# Side-chain swaps in a minibinder against a Bacillaceae tail chaperonin

Target, a tail chaperonin from Bacillaceae (possibly a single domain): MLIDPNLLDDKVKELPIEFETYEEEVDFKEQLRIWHEKHGHIFMQEISDVLFFFRALSKEELKIAQEVYNDDYERTEYICKTCVIEPIIEDYSLDIFAGVPEILCLSILEESGYTKAQKVKIMIARWEKYMEETENQLPLIIKEAFQDIPLSEIESWTMAKTAEYYVKAKWLLENIRGLKLLSEEEVQQ

Starting minibinder: MSSEERRKRVTELARRYSGEYEVTVLPPMDPEEYQKRFPEFMGEDGEVDLEKARRLVEEIERNEGGR

Predicted starting complex, target first:
Amino acid sequence: MLIDPNLLDDKVKELPIEFETYEEEVDFKEQLRIWHEKHGHIFMQEISDVLFFFRALSKEELKIAQEVYNDDYERTEYICKTCVIEPIIEDYSLDIFAGVPEILCLSILEESGYTKAQKVKIMIARWEKYMEETENQLPLIIKEAFQDIPLSEIESWTMAKTAEYYVKAKWLLENIRGLKLLSEEEVQQ
Amino acid sequence: MSSEERRKRVTELARRYSGEYEVTVLPPMDPEEYQKRFPEFMGEDGEVDLEKARRLVEEIERNEGGR
Repeated sequence: MLIDPNLLDDKVKELPIEFETYEEEVDFKEQLRIWHEKHGHIFMQEISDVLFFFRALSKEELKIAQEVYNDDYERTEYICKTCVIEPIIEDYSLDIFAGVPEILCLSILEESGYTKAQKVKIMIARWEKYMEETENQLPLIIKEAFQDIPLSEIESWTMAKTAEYYVKAKWLLENIRGLKLLSEEEVQQ
Repeated sequence: MSSEERRKRVTELARRYSGEYEVTVLPPMDPEEYQKRFPEFMGEDGEVDLEKARRLVEEIERNEGGR
């Protein structure tokens, strides 16, 4: 299932989850008191111009996240929804939240005191999911064909230049190097 | 009040009451900066090296499991 990145509209101009209800000091102090009584230690972090308030993830919740959710994105979303007190976000997959659940999840795990290995596993899972998209594979395919071009340079190219070099890379790899590439483009018809 | 001013005000209040209500104010973080938190699995070109990251996980777990 693909999200169409070209369906941008004017709602990118506003972050719909920005909370403007913290306008009085007395109300905010009372909110902190309520959160502290309910959740204990509270963490606040600004990510993409939004203030996130969250609590630590318990060991039992981490075990649930690892055992119940096989998909790495669903696991990340579970951790965020479980620990984030405000703002309440029902769907982290929306484009306006790109990159947010990953950072939140890492901050939650770090402040919860879990091991560096667990934090690195979350990062690995994110990059593995990123590489499942055909678009994200193209720079590596081009790099394999044209190893003298730095990967960072290839990743800075326009889509038109990327497509041109992908066609050249595919031909070179298949016809000169004898490597057979499976194209996700055959699935997207 | 602009939303940036509101966020600064809320941040200041969170710091003011941090001792009373156990609130920790973390440094801001943008999605593009999270790579800086795990530099040890980045390749020499500044991109993520999954094989290096997998080896790092195995090494960490070996050391932690050897307690």

The binder's first helix lay against target Phe28 and Leu32, and its strand and flanking loops paired with the backbone of target Ile42, Met44 and Glu46. Its second and third helices met a helical surface including target Ile103, Ile124 and Trp127. All structures and binding outcomes here were computed, not measured.

## Trial 1

The first variant had methionine in place of Leu13 and isoleucine in place of Glu40. Leu13, in the first helix, had touched target Glu25 and Phe28, while the loop residue Glu40 had formed a salt bridge with target Lys116.

The result was a predicted loss. Met13 kept the same neighbours, but Ile40 met target Met123 and Trp127 in a shifted pose, and binder Arg37 lost its bridge to target Glu110. The broken charge pairs may have outweighed the new hydrophobic contact.

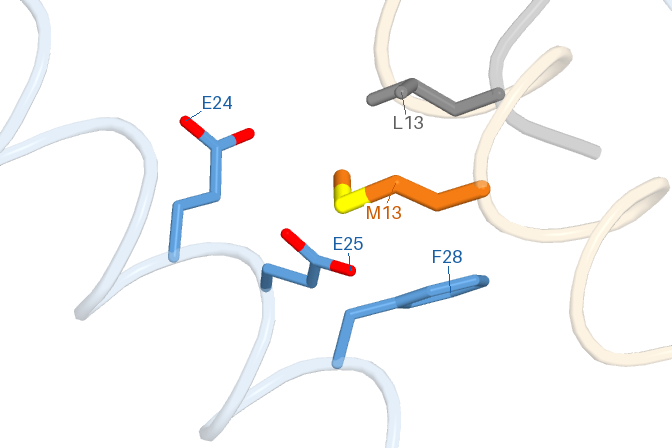
Methionine in place of Leu13 near target Glu25 and Phe28, with the old side chain gray, the new one orange and target residues blue. Throughout, dashed lines are the polar contacts of just the one model drawn; a bond that most other predictions lack is treated as absent in the text.

## Trial 2

Tryptophan went in place of Ala14, which had rested on target Phe28, and histidine in place of Pro28, a loop residue grazing target Gln45 and Glu46.

This variant was far less likely to bind, by the model, and could not be placed reliably. Tryptophan may have crowded the first helix's interface, or the loop may have needed proline's rigidity.

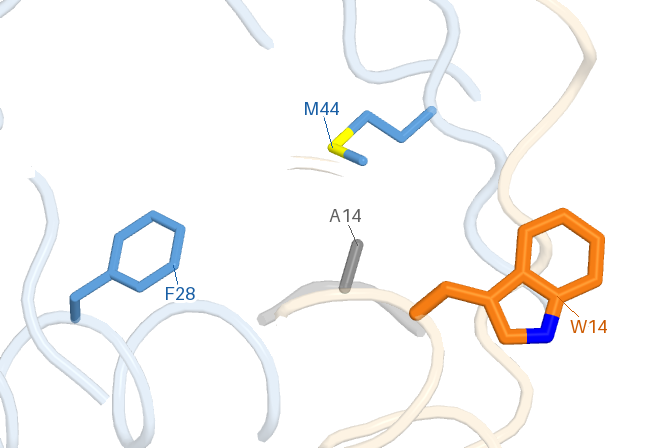
Tryptophan in place of Ala14, with target Phe28 and Met44.

## Trial 3

Phenylalanine in place of Tyr17 removed a hydroxyl from a first-helix ring lying against target Lys29 and Leu32.

The swap underperformed in silico. The ring kept those neighbours and added target Glu25 and Phe28, but binder Tyr21 lost its backbone hydrogen bond to target His36, a possible cost in this pose.

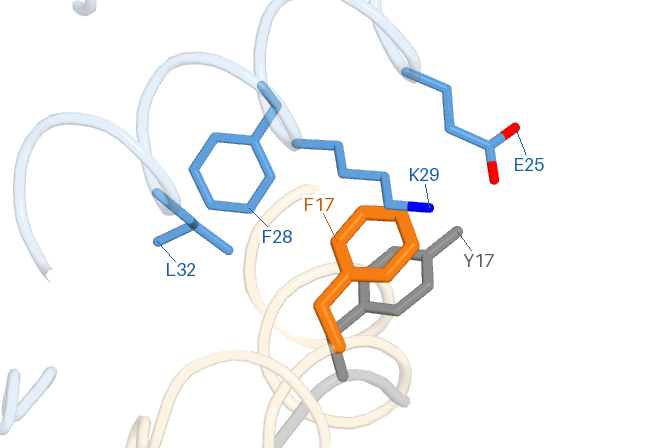
Phenylalanine in place of Tyr17, among target Glu25, Phe28, Lys29 and Leu32.

## Trial 4

The second helix received methionine in place of Tyr34, whose ring had contacted target Ile103, Arg126 and Trp127.

A large predicted gain made this the running best. Met34 touched only target Ile103, and the pose shifted: binder Arg37 paired with target Glu111, binder Phe38 reached target Glu110, and binder Met29 met target Gln45. A slimmer, flexible side chain probably let the surrounding segment settle more favorably.

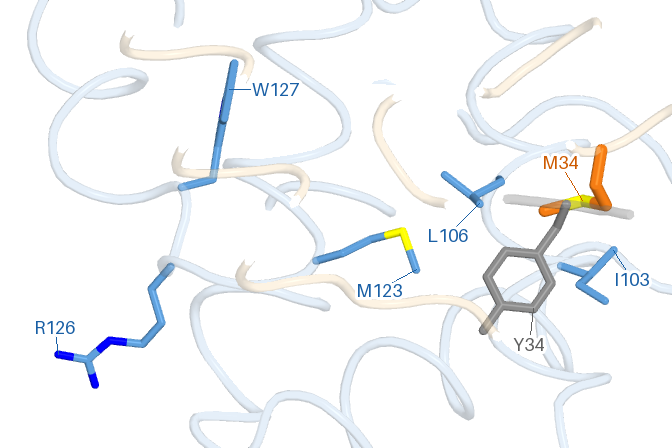
Methionine in place of Tyr34, with target Ile103, Arg126 and Trp127.

## Trial 5

Lysine in place of Gly19, in the first helix, accompanied isoleucine in place of Glu61, in the third. Neither old residue had a consistent target partner in the running best.

The pair outperformed that design in silico and was carried forward. Lys19 found no lasting contact, whereas Ile61, in another shifted pose, nestled among target Leu62, Gln66, Arg75 and Ile79, its backbone hydrogen-bonding to that glutamine. Covering this partly hydrophobic patch plausibly helped, though lysine may also have steadied the helix better than glycine.

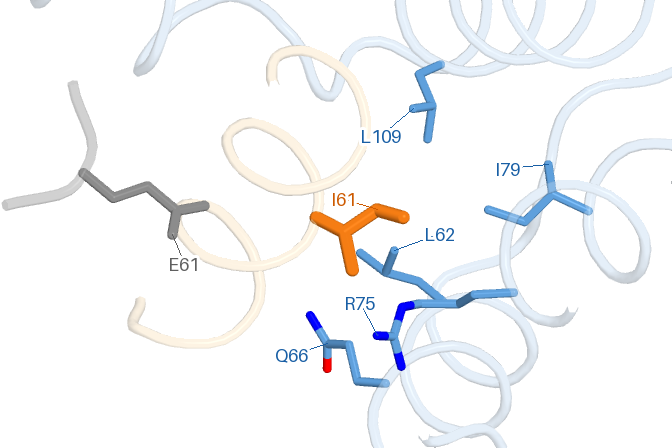
Isoleucine in place of Glu61 near target Leu62, Gln66, Arg75 and Ile79, with the old binder laid onto the new pose.

## Trial 6

Next came phenylalanine in place of Val10, a first-helix residue surrounded by target Tyr22, Phe28, Leu51 and Phe53.

Predicted binding hardly moved, and valine stayed. The ring only brushed target Phe28 and Leu51, suggesting that its extra bulk went unused.

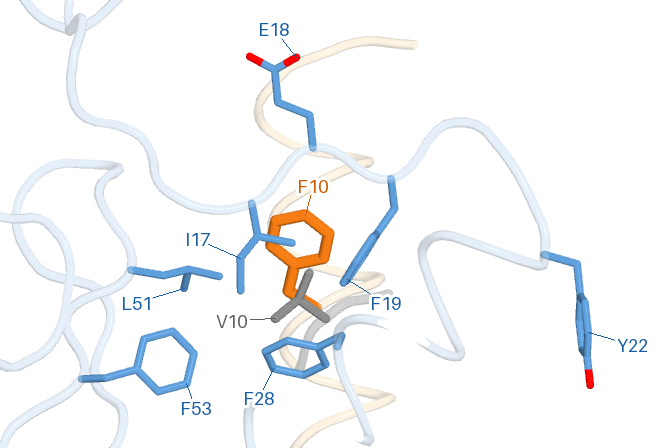
Phenylalanine in place of Val10, with target Tyr22, Phe28, Leu51 and Phe53.

## Trial 7

Isoleucine in place of Val10, at that same hydrophobic patch, was combined with glycine in place of Glu22, a loop residue leaning on target His36 and His41.

By the score, this was a tie. Ile10 touched target Phe28 and Leu51, while the backbone of Gly22 bonded to target His41 and Ile42. The glutamate side chain appeared dispensable.

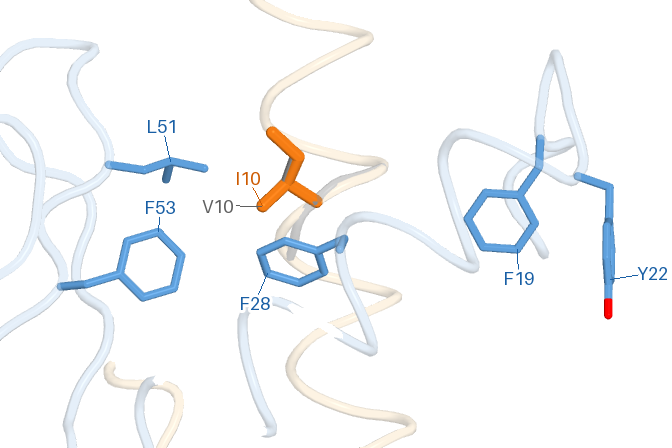
Isoleucine in place of Val10, near target Phe28 and Leu51.

## Trial 8

This variant carried phenylalanine in place of Tyr21 and histidine in place of Glu22. Tyr21, ending the first helix, had contacted target Lys29, Leu32, Arg33 and His36; Glu22 had touched target His36 and His41.

The model found it about equally likely to bind. Phe21 reproduced tyrosine's contacts, and His22 kept the backbone bond to target Ile42, so ring and backbone probably supplied what mattered.

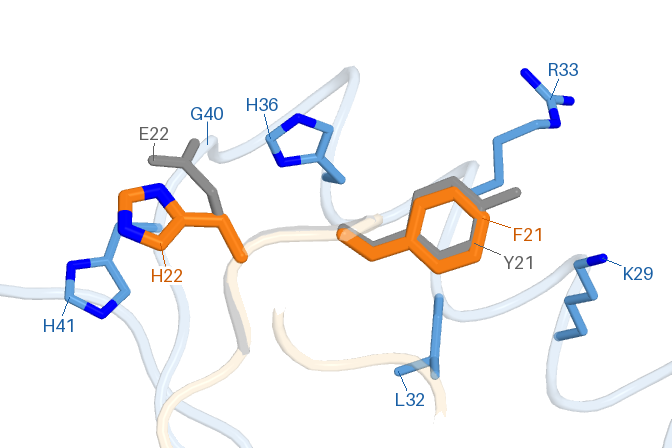
Phenylalanine in place of Tyr21 and histidine in place of Glu22, with target Leu32, His36 and His41.

## Trial 9

The loop after the strand took arginine in place of Leu26 and glutamate in place of Met29. Leucine had touched target Gln45 and Glu111, and methionine target Gln45 and Ile103.

The variant was inferior by the score. Arg26 formed salt bridges with target Glu110 and Glu111, but binder Arg37 lost its own to the latter. Glu29 lay against target Ile47 and Ile103, where partly burying a charge may have been costly.

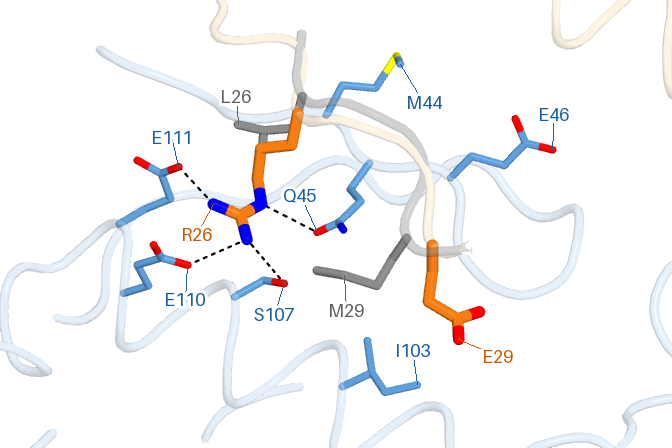
Arginine in place of Leu26 and glutamate in place of Met29, with target Gln45, Ile103, Glu110 and Glu111.

## Trial 10

Serine in place of Thr11 and aspartate in place of Glu40 trimmed side chains that had touched target Met44 and Ile122, respectively.

There was no clear predicted gain or loss. Ser11 skimmed target Met44 and Leu51, and Asp40 still reached target Ile122, so little of value seemed to have been removed.

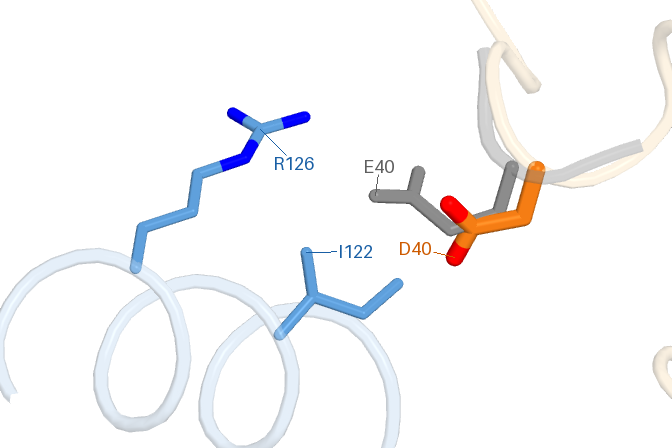
Aspartate in place of Glu40, with target Ile122 and Arg126.

## Trial 11

Valine went in place of Thr11, beside target Met44, and phenylalanine in place of Tyr21, along the target helix bearing Leu32 and His36.

The design performed on a par with the running best in silico. Val11 added target Leu51, and Phe21 preserved the ring's contacts. Neither hydroxyl appeared essential.

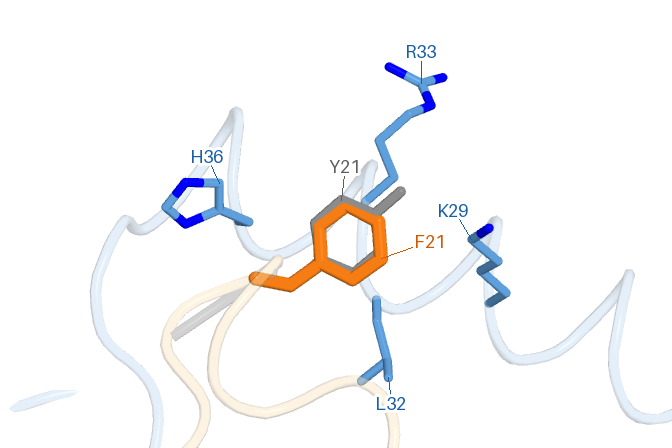
Phenylalanine in place of Tyr21, with target Lys29, Leu32, Arg33 and His36.

## Trial 12

Isoleucine in place of Val10 was paired with phenylalanine in place of Tyr17. Valine had occupied the patch around target Phe28; tyrosine had touched target Lys29 and Leu32 and, by now, hydrogen-bonded to target Glu25.

The prediction was essentially unchanged. Phe17 lost the hydrogen bond but kept its packing, while Ile10 reached target Phe19. Either that added contact or the altered pose might explain the contrast with trial 3.

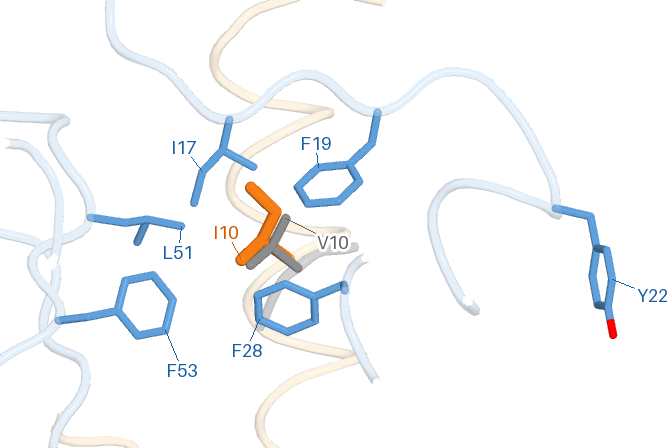
Isoleucine in place of Val10, among target Phe19, Phe28, Leu51 and Phe53.

## Trial 13

Glutamate in place of Tyr21 came with tryptophan in place of Thr24. The tyrosine had lain against target Leu32 and its helical neighbours. The threonine, in the strand, had touched target Phe43, hydrogen-bonded to target His41 and paired backbones with target Ile42 and Met44.

A large predicted loss followed, with no dependable pose. Removing the aromatic ring, crowding the paired strands, or both could have been responsible.

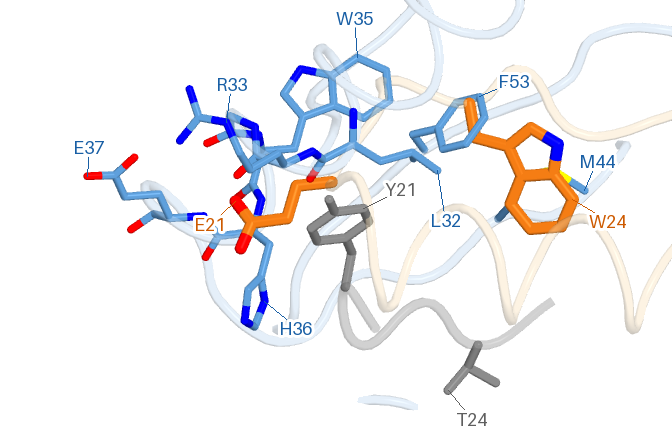
Glutamate in place of Tyr21 and tryptophan in place of Thr24, laid onto the earlier pose near target Leu32, His36 and Met44.

## Trial 14

Two loop residues shrank, with glycine in place of Glu22 and alanine in place of Phe41. Glutamate had contacted target His36 and His41, and phenylalanine target Leu106.

Superior by the score, this became the running best. Gly22 made backbone bonds to target His41 and Ile42, and Ala41 scarcely reached target Leu106. Elsewhere, binder Val48 gained target Ile103 and binder Leu26 gained target Phe54. Since Gly22 had been part of a tie in trial 7, removing the ring may have eased packing, but neither swap was tested alone.

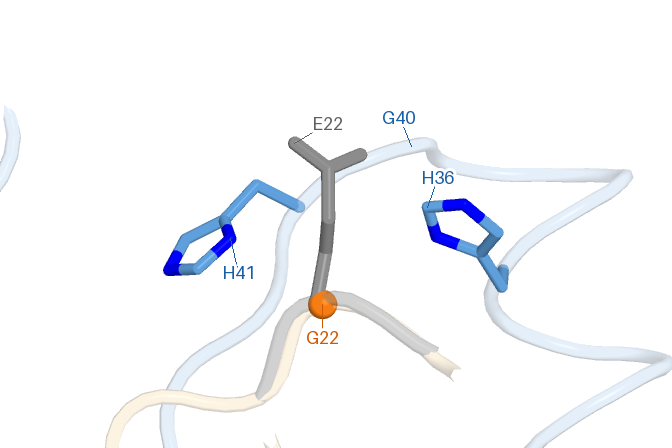
Glycine in place of Glu22, with target His36, Gly40 and His41.

## Trial 15

The first helix took glutamate in place of Ser3, which had no regular target partner, and isoleucine in place of Val10, which had touched target Phe28 and Leu51.

Modelled binding stayed level. Glu3 also lacked a partner and Ile10 kept valine's neighbours, which probably explained the tie.

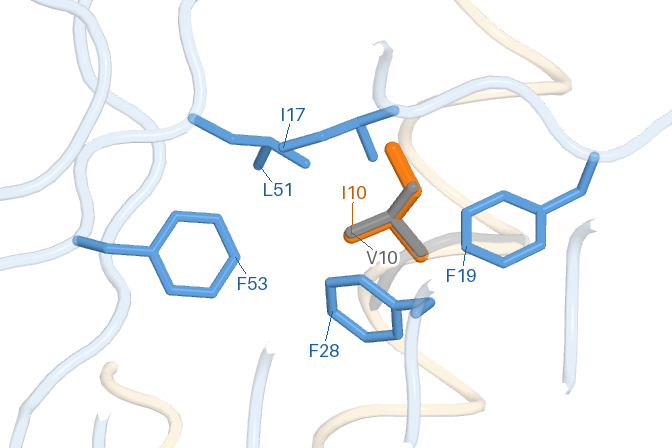
Isoleucine in place of Val10, beside target Phe28 and Leu51.

## Trial 16

Glycine went in place of Arg16 and threonine in place of Tyr17. Both old residues had engaged target Glu25, by salt bridge and hydrogen bond respectively, and the ring had covered target Lys29 and Leu32.

By the model, the variant was less likely to bind. Gly16 made no lasting contact, and Thr17 retained only target Lys29. Lost interactions and a less stable helix were both plausible causes.

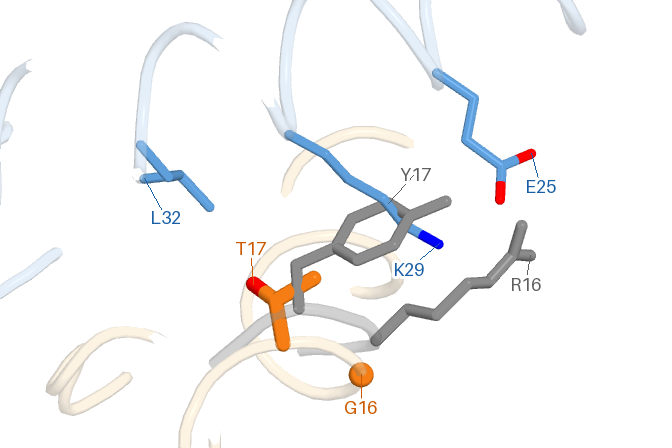
Glycine in place of Arg16 and threonine in place of Tyr17, with target Glu25, Lys29 and Leu32.

## Trial 17

Methionine in place of Leu13 returned alone, at the position facing target Glu25 and Phe28.

It made no appreciable difference in silico. Methionine kept the same contacts, hinting that trial 1 had suffered from its swap at binder position 40, although the design had since changed.

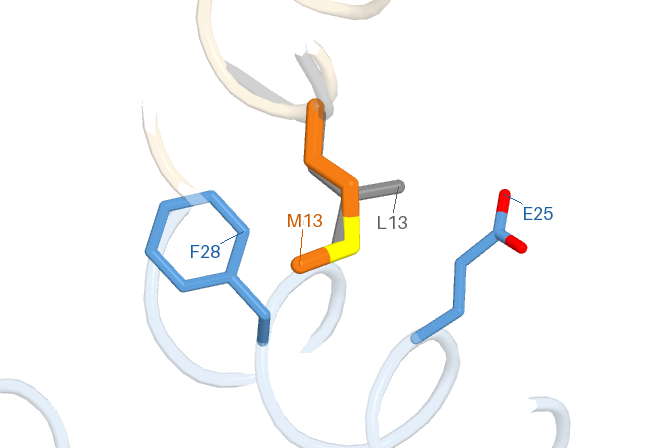
Methionine in place of Leu13, against target Glu25 and Phe28.

## Trial 18

Arginine in place of Leu26 was joined by phenylalanine in place of Val48, another loop residue. Leucine had touched target Phe43, Gln45, Phe54 and Glu111, and valine target Ile103.

The two designs were comparable by the score. Arg26 again bridged target Glu110 and Glu111 while binder Arg37 lost the latter, perhaps an even trade, and Phe48 added target Gly99. This pointed toward Glu29 as the liability in trial 9, without isolating it.

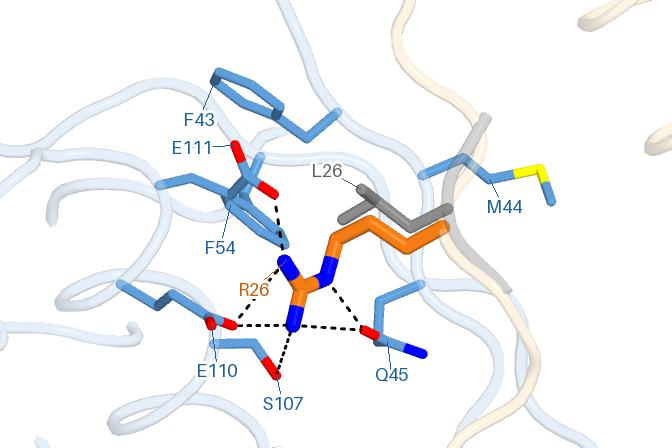
Arginine in place of Leu26, with target Gln45, Ser107, Glu110 and Glu111.

## The overall best and what the target wants

The overall best came from trial 14: MSSEERRKRVTELARRYSKEYGVTVLPPMDPEEMQKRFPEAMGEDGEVDLEKARRLVEEIIRNEGGR

Carrying Lys19, Gly22, Met34, Ala41 and Ile61, it far outperformed the start in silico, with a confidently predicted interface.

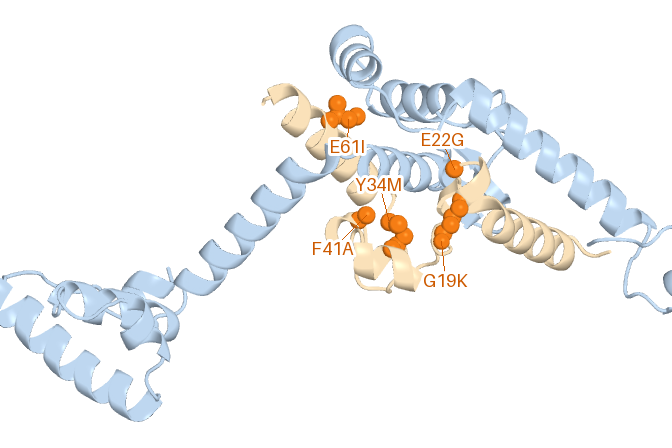
The final complex, with the target pale blue, the binder pale orange and side chains that differ from the start as orange spheres.

Along the binder's first helix, the predictions favored hydrophobic residues at 10 and 13 and a small one at 14 against target Phe28, with aromatic rings at 17 and 21 over target Leu32. Binder Arg7 and Arg16 complemented nearby target acids. The binder's segment from 22 to 29 supplied backbone pairing, with no side chain needed at 22.

Farther along, the predictions favored methionines at binder positions 29 and 34 against target Ile103, and arginine at 37 beside target Glu110 and Glu111. The preferred design also had a small residue at binder position 41 and isoleucine at 61 near target Leu62 and Ile79.

The cautions came mostly from paired swaps and so remained tentative: the predictions favored avoiding tryptophan at binder positions 14 and 24, glutamate at 21 and 29, isoleucine at 40, and truncation of 16 and 17 together.